Engineer: The target is a Rid family detoxifying hydrolase from Bacillales, possibly one domain of it, and the binder is a nanobody.

Target sequence: MNVMSSKFAPTAIGPYSQAIEHRGFIFMSGMLPIDPETNQLASLNIQEQTEQVLANIKNFLNDQGLELDQVIKTVMYITSMADFQVVNDIYASYFTTHRPARSCLEVSALPKGALIEIEAVVAKE

Starting nanobody: QVQLVESGGGLVQAGGSLRLSCAASGSIFNFKYMGWYRQAPGKQREVVATSDKNGDAVYADSVKGRFTISRDNDKNTVDLQMNNLKPEDTADYYCRASEKRPDGGIKYYWGQGTQVTVSS

This is the structural model for those sequences.
Amino acid sequence: MNVMSSKFAPTAIGPYSQAIEHRGFIFMSGMLPIDPETNQLASLNIQEQTEQVLANIKNFLNDQGLELDQVIKTVMYITSMADFQVVNDIYASYFTTHRPARSCLEVSALPKGALIEIEAVVAKE
Amino acid sequence: QVQLVESGGGLVQAGGSLRLSCAASGSIFNFKYMGWYRQAPGKQREVVATSDKNGDAVYADSVKGRFTISRDNDKNTVDLQMNNLKPEDTADYYCRASEKRPDGGIKYYWGQGTQVTVSS
């Protein structure tokens, strides 16, 4: 079991790891729409937040020598289901050929007032 | 290379108005988003307002109804009209532009900031 980290994604600020690798699978913590350069929410709008979350996941994986097409499962947490179509359209621009298994949930709140959070499971292979 | 240059800051009395302007120059891109951020002394930088290419804007709760963001895509500019200013609006104001990179990431561009001081 290996603890994984990257400076190109939001740092862990509590009792958790950014990701854990075990037996060829990587379990990523939920990614928030935090700009790693400012350590603050990238924007107030759902479009920029969704782009930032997906970029954070992509940048984390690239730092580990991995690609988005190795993602096998995602869970999307959004604070309003009215945002689902916008989120889905942006998500599709990142998962163009390989599409992970996916759940989407509406939640009452996310850390730092975020509108979206995405967690992922990745196959190292 | 992209540069963002802010202007329009200064000293104003409470209840007054200022208009901030930001121009992007250099290797000019048609930015997907442009916006204004601010940082008061001793506080973290916070978003004030953002606008997409179509003029769809989002505002921080603290400025709704008082501030208006507007873009000119042809001039690659974004303006912030600030009305009914309050002492708590005192801060350095920063312009930011963002674009999607060809590889799927996001690149952010920041200006150097312009100071706004609102006296009581």
């Amino acid at each position: 079991m290996n603890v994984m980290s990257s400076k190109f994604a939001p740092t862990a600020i509590g009792p958790y790891s950014q990701a854990i690798e075990h037996r060829g699978f990587i379990f990523m913590s939920g990614m928030l729409p935090i700009d790693p350069e400012t350590n603050q929410l990238a924007s107030l709008n759902i479009q920029e937040q969704t782009e930032q979350v997906l970029a954070n996941i992509k940048n984390f994986l690239n730092d580990q020598g991995l690609e988005l097409d190795q993602v096998i499962k995602t869970v999307m947490y959004i604070t309003s289901m009215a945002d689902f179509q916008v989120v889905n359209d942006i998500y599709a621009s990142y998962f163009t050929t390989h599409r992970p298994a996916r759940s989407c949930l509406e939640v009452s709140a996310l850390p730092k007032g975020a509108l979206i959070e995405i967690e992922a499971v990745v196959a190292k292979e | 290379q992209v540069q963002l240059v802010e202007s329009g800051g200064g000293l104003v009395q409470a209840g007054g108005s200022l208009r901030l302007s930001c121009a992007a120059s250099g290797s000019i891109f048609n930015f997907k988003y442009m916006g204004w951020y601010r940082q008061a002394p001793g506080k973290q930088r916070e978003v004030v307002a953002t606008s997409d290419k179509n003029g769809d804007a989002v505002y921080a709760d603290s400025v709704k109804g008082r501030f208006t963001i507007s873009r000119d895509n042809d001039k690659n500019t974004v303006d912030l009209q600030m009305n009914n200013l309050k002492p708590e609006d005192t801060a350095d104001y920063y312009c930011r532009a963002s674009e999607k990179r060809p590889d799927g990431g996001i690149k952010y561009y920041w200006g150097q900031g312009t100071q706004v001081t609102v006296s009581s």

Where is the site?

Analyst: It spans the target's loop between Asp35 and Asn45, the helix that follows, and Ser93 and Tyr94 on another helix. Numbering is sequential along each chain, rather than by an antibody scheme. All structures and binding outcomes here are computational estimates, and none has been measured. The starting nanobody, our first baseline, has no reliably predicted placement on the target.

Engineer: After p.Val58Gln, in CDR2, does the binder attach better than before?

Analyst: Yes, it is predicted to attach better. The binder now takes up a defined position, with Gln58 lying against the target's Leu44 and Asn45. Glutamine is longer than valine and ends in an amide, which may suit a patch that is partly greasy and partly polar. This variant becomes the baseline.

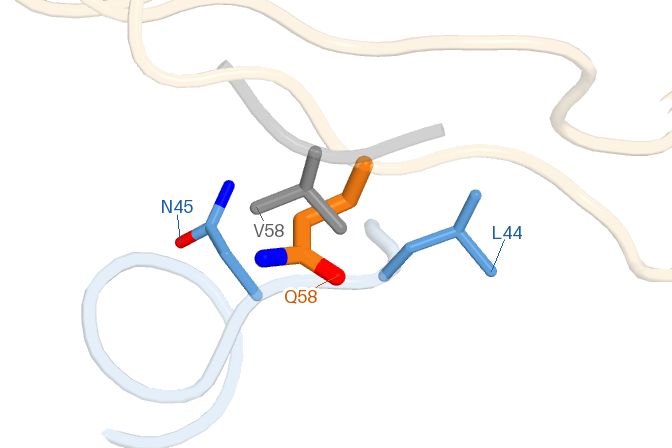
The p.Val58Gln mutation beside target Leu44 and Asn45, with the old side chain gray, the new one orange and target residues blue. Here and below, any dashes link polar atoms that lie close in one sampled model; the discussion ignores those that don't recur across predictions.

Engineer: Would p.Ile106Leu, in CDR3, hurt the binder's grip?

Analyst: No, the predicted grip improves greatly. Isoleucine rests against the target's Glu51 and Gln52, whereas leucine rests against Glu48 and Glu51. Elsewhere, the binder's Gln44 gains a hydrogen bond to the backbone of target Thr38. Leucine branches farther from the backbone, so it may fit better along the carbon stems of those glutamates. Leu106 joins Gln58 in the baseline.

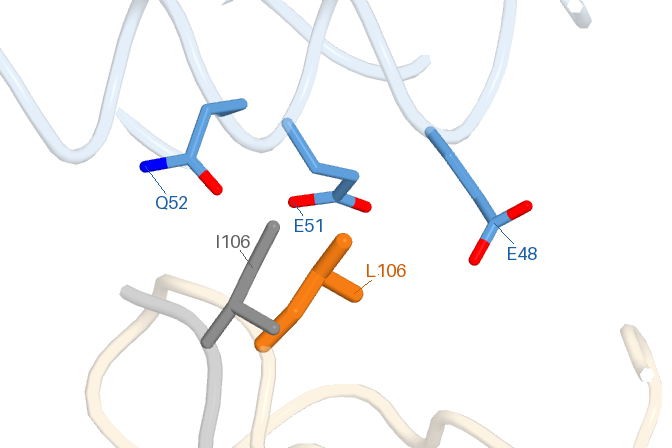
The p.Ile106Leu mutation with target Glu48, Glu51 and Gln52.

Engineer: Tell me what p.Thr50Ala, in CDR2, does to affinity.

Analyst: It lowers predicted affinity sharply. Threonine only brushes the target's Ser43, Leu44, Asn45 and Glu48, yet with alanine the binder has no dependable placement. Such light contacts don't explain so large a loss, though threonine's hydroxyl or branched shape may support the binder's own surface. Thr50 stays.

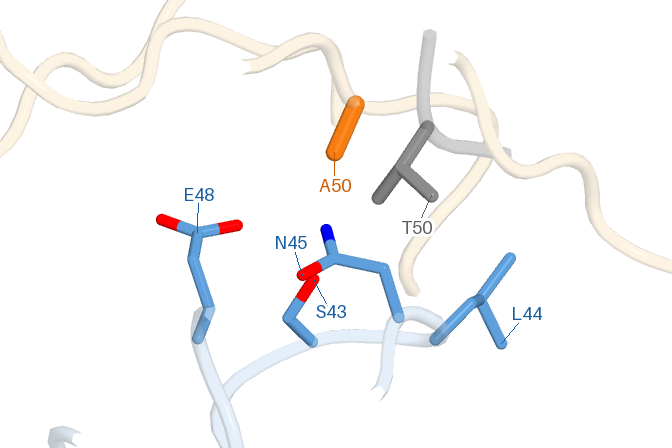
The p.Thr50Ala mutation with target Ser43, Leu44, Asn45 and Glu48.

Engineer: True or false: compared with the baseline, p.Gly105Pro in CDR3 changes binding very little.

Analyst: False; predicted binding deteriorates. Glycine's backbone hydrogen-bonds to target Tyr94, while proline just grazes Glu51, Ala55 and Tyr94. The binder's Gln44 also loses its hydrogen bonds to target Thr38 and Gln40, and its Lys100 loses the one to target Ser93. Proline restricts the backbone and has no amide hydrogen, so this loop may need glycine's freedom and small size. The mutation is dropped.

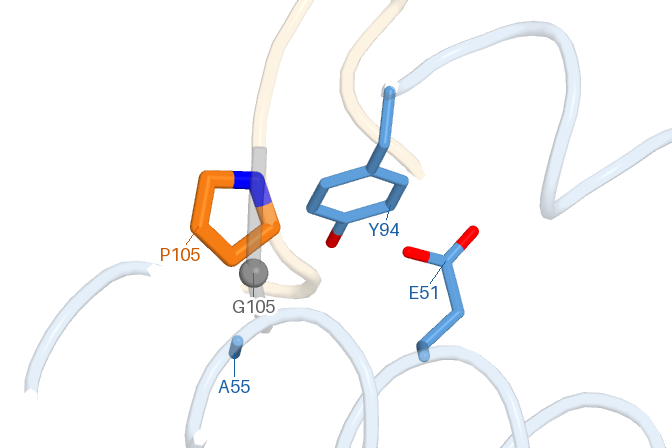
The p.Gly105Pro mutation with target Glu51, Ala55 and Tyr94.

Engineer: Does p.Lys100Arg, also in CDR3, make the binder attach better?

Analyst: No, it is expected to attach about as before. Like lysine, arginine lies along target Glu51, forms a salt bridge with it and hydrogen-bonds to target Ser93. Both side chains are long and positively charged, which seems to be what counts here. The baseline keeps lysine.

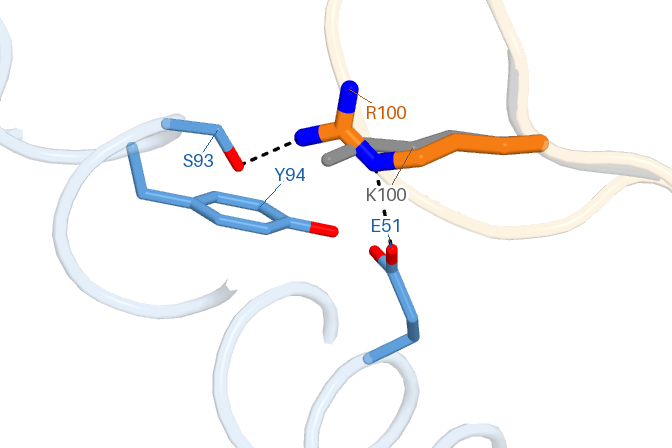
The p.Lys100Arg mutation with target Glu51, Ser93 and Tyr94.

Engineer: Would p.Thr50Leu weaken the hold on the target?

Analyst: Yes, it would weaken predicted binding severely. Threonine's light touch on the target's loop and Glu48 gives way to a complex that cannot be modelled with confidence. A larger side chain does no better than a smaller one, which suggests a need for threonine's particular size or its hydroxyl. The baseline is unchanged.

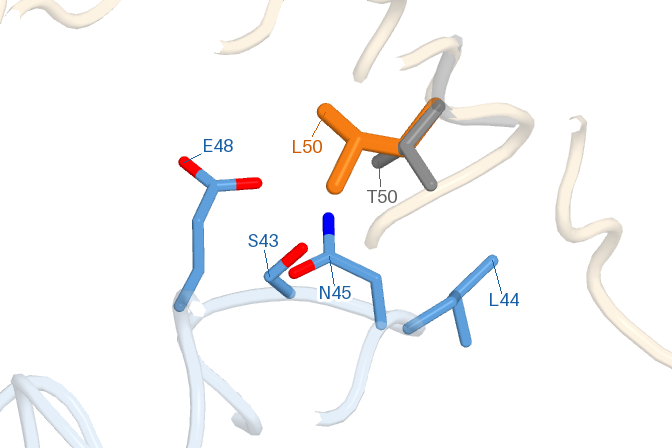
The p.Thr50Leu variant laid onto the earlier design's pose, with target Ser43, Leu44, Asn45 and Glu48.

Engineer: Tell me how p.Gly105Ile affects affinity.

Analyst: Computed affinity falls steeply. The backbone hydrogen bond to target Tyr94 disappears, and isoleucine merely skims target Lys58. The binder's Tyr108 gains packing against target Gln52, but its Val47 loses target Ser43 and its Leu106 loses target Glu48. Together with proline, this suggests that a side chain here pushes the loop out of position. Gly105 remains.

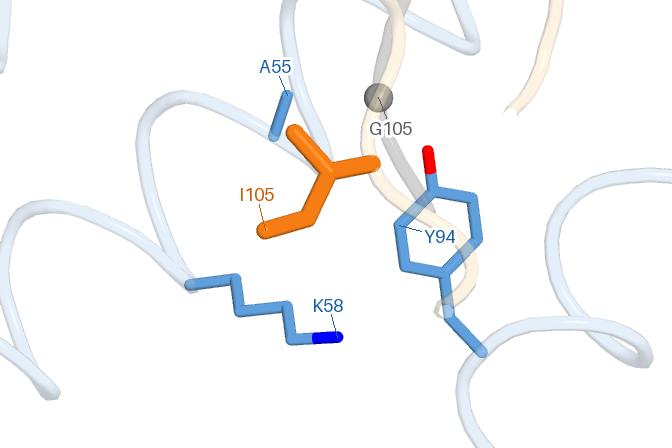
The p.Gly105Ile mutation with target Ala55, Lys58 and Tyr94.

Engineer: True or false: p.Tyr108Asn, in CDR3, makes little difference to binding.

Analyst: False; modelled binding deteriorates badly. Tyrosine hydrogen-bonds to target Gln52, and with asparagine the binder finds no convincing position. Asparagine can form hydrogen bonds too, but it probably lacks the reach and bulk of the ring. Tyr108 is retained.

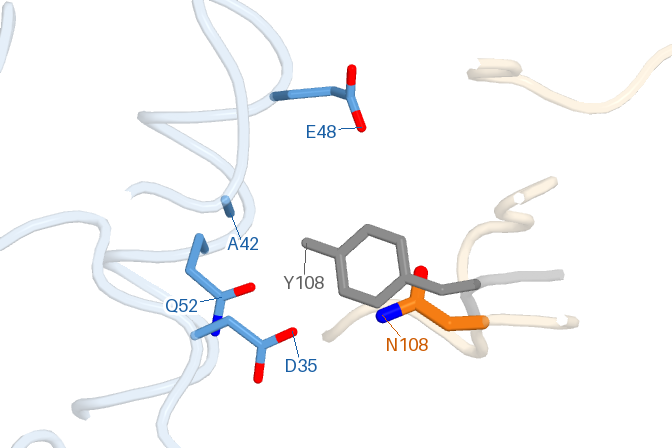
The p.Tyr108Asn mutation with target Asp35, Ala42, Glu48 and Gln52.

Engineer: With p.Tyr33Ile, in CDR1, is attachment any better?

Analyst: No, it is predicted to be much poorer. Tyrosine spreads across the target's Asn45, Gln47 and Glu48, while isoleucine reaches Asn45 and Glu48 but misses Gln47. The binder's Gln44 loses its hydrogen bonds to target Thr38 and Gln40, and its Gln58 comes away from target Asn45. The broad ring may brace the binder where the target's loop meets the helix. The baseline keeps Tyr33.

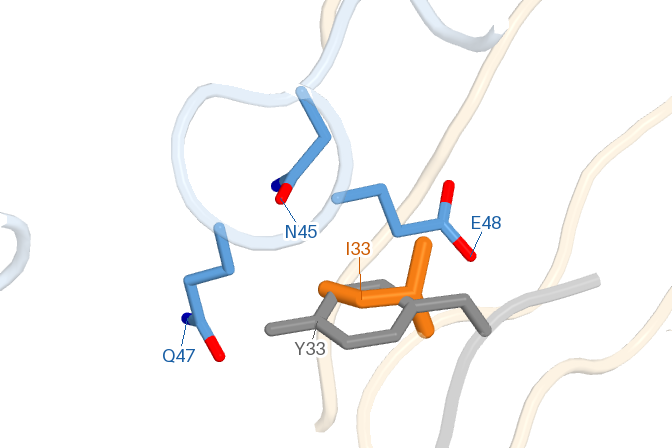
The p.Tyr33Ile mutation with target Asn45, Gln47 and Glu48.

Engineer: Would p.Tyr108Ser hurt the grip?

Analyst: Yes, the expected grip is far weaker. The hydrogen bond to target Gln52 goes, leaving only a faint contact with target Asp35, and the binder's Gln44 loses its bond to the backbone of target Thr38. Serine has a hydroxyl but, like asparagine, is short, so polarity alone seems insufficient. This mutation is discarded.

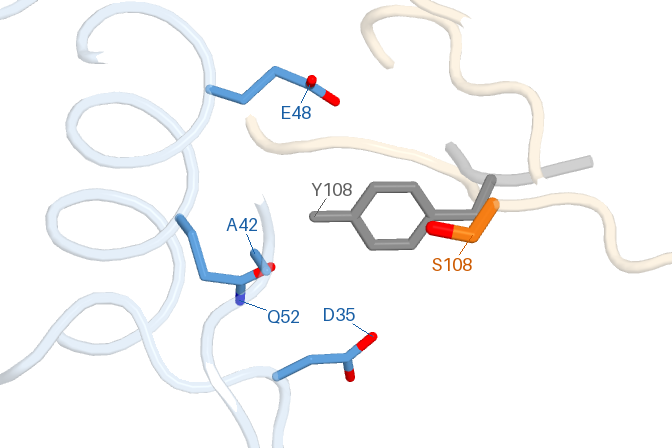
The p.Tyr108Ser mutation with target Asp35, Ala42, Glu48 and Gln52.

Engineer: Tell me what p.Arg96Tyr, at the base of CDR3, does to affinity.

Analyst: It lowers predicted affinity by a wide margin. Arginine forms a salt bridge with target Glu48 and a hydrogen bond to the backbone of target Ala42, linking the binder to both helix and loop. With tyrosine, the binder's placement becomes uncertain. A neutral ring cannot make that salt bridge, which plausibly contributes to the loss. Arg96 stays.

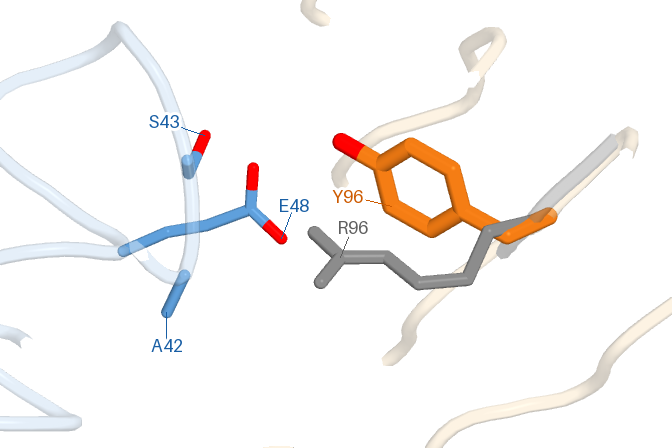
The p.Arg96Tyr variant laid onto the earlier design's pose, with target Ala42, Ser43 and Glu48.

Engineer: True or false: p.Lys100His leaves binding nearly as it is.

Analyst: False; computed binding becomes much worse. Histidine makes only glancing contact with target Glu51 and Tyr94, giving up lysine's salt bridge to Glu51 and hydrogen bond to Ser93. The binder's Thr50 gains a hydrogen bond to target Asn45, but its Gln44 loses the bond to target Thr38 and its Val47 leaves target Ser43. Histidine is shorter than lysine or arginine and mostly uncharged at neutral pH, so reach and charge both look important. Lysine is kept.

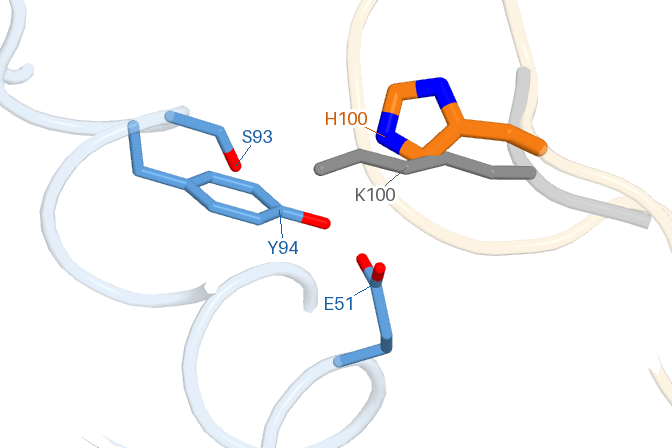
The p.Lys100His mutation with target Glu51, Ser93 and Tyr94.

Engineer: After p.Lys53Ser, in CDR2, does the binder attach better?

Analyst: Yes, the prediction is for better attachment. Lysine has no consistent contact with the target, and serine only brushes its Gln47. The main change is next door, where the binder's Asp52 now nestles against target Asn45 and Gln47, while its Tyr33 gives up Asn45. Removing a long, mobile side chain may let CDR2 settle closer. Ser53 enters the baseline.

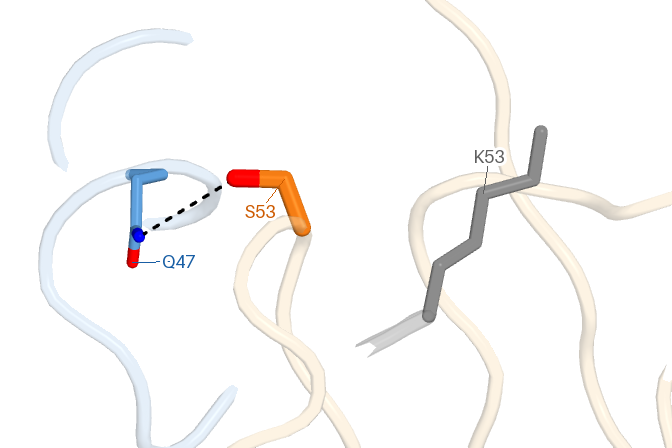
The p.Lys53Ser mutation with target Gln47, with the old binder laid onto the new pose.

Engineer: Would p.Asp103Ser, in CDR3, loosen the hold?

Analyst: No, predicted binding should hold steady. Either residue hydrogen-bonds to target Lys58 through its own backbone, which probably explains why losing the negative charge matters so little. The baseline retains aspartate.

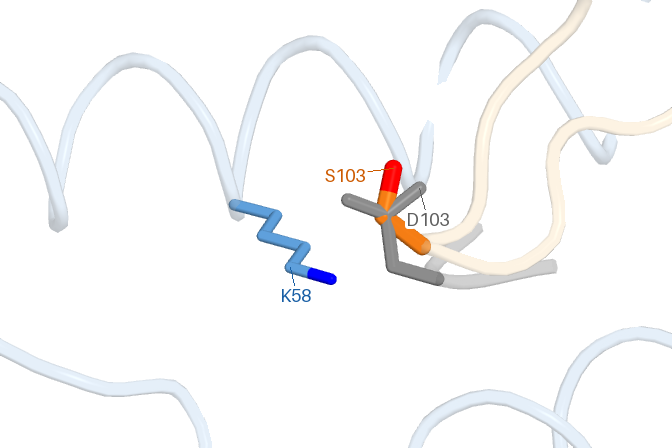
The p.Asp103Ser mutation with target Lys58.

Engineer: Tell me what p.Thr50Ile does to affinity.

Analyst: It lowers modelled affinity drastically. In the current baseline, threonine sits against target Ser43, and with isoleucine no trustworthy arrangement emerges. Isoleucine shares threonine's branching, so that feature alone is not enough. Alanine, leucine and isoleucine all lack the hydroxyl and differ from threonine in size, and the contacts don't show which matters. Thr50 stays.

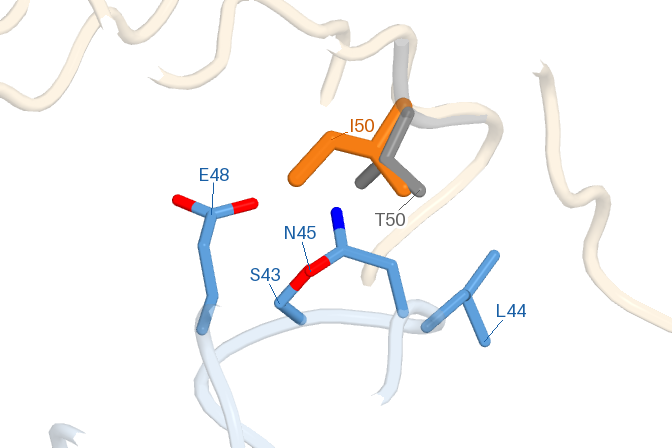
The p.Thr50Ile variant laid onto the earlier design's pose, with target Ser43, Leu44, Asn45 and Glu48.

Engineer: Which design comes out best overall?

Analyst: The one carrying p.Lys53Ser + p.Val58Gln + p.Ile106Leu. It is predicted to bind far better than the start, with a confidently modelled interface.

Final nanobody: QVQLVESGGGLVQAGGSLRLSCAASGSIFNFKYMGWYRQAPGKQREVVATSDSNGDAQYADSVKGRFTISRDNDKNTVDLQMNNLKPEDTADYYCRASEKRPDGGLKYYWGQGTQVTVSS

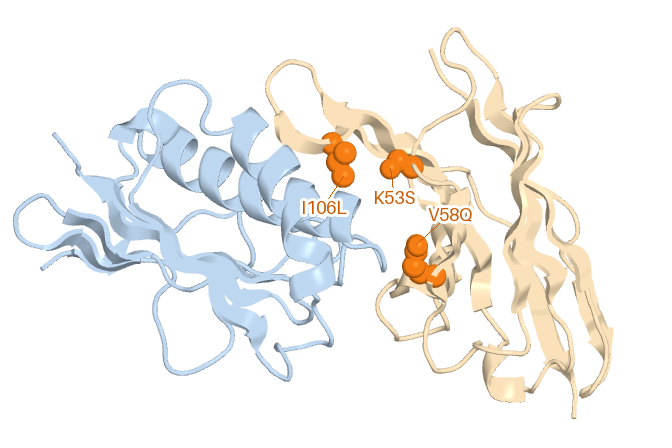
The whole final complex, with the target pale blue, the binder pale orange and the side chains that differ from the start as orange spheres.

Engineer: So what does this target want from a binder?

Analyst: The predictions favor long, positive side chains facing the target's acidic helix: binder Arg96 for Glu48, and lysine or arginine at binder position 100 for Glu51. They favor leucine at 106 against those same glutamates, tyrosine at 33 across target Gln47 and Glu48, and tyrosine at 108 to reach target Gln52. The binder's Gly105 and position 103 bond through their backbones to target Tyr94 and Lys58 respectively, and 103 accepts serine as readily as aspartate.

Along the target's loop, the preference is for binder Thr50, Gln58 and a small serine at 53 beside Asp52. The binder's framework residues Tyr37, Gln44 and Val47 also meet that loop, and its Ser98 hydrogen-bonds to target Glu48, though none of these is varied. In the binder, the predictions argue against proline or a bulky side chain at 105, nonpolar replacements at 50, smaller residues in place of Tyr33 or Tyr108, and giving up the positive charge at 96 or 100.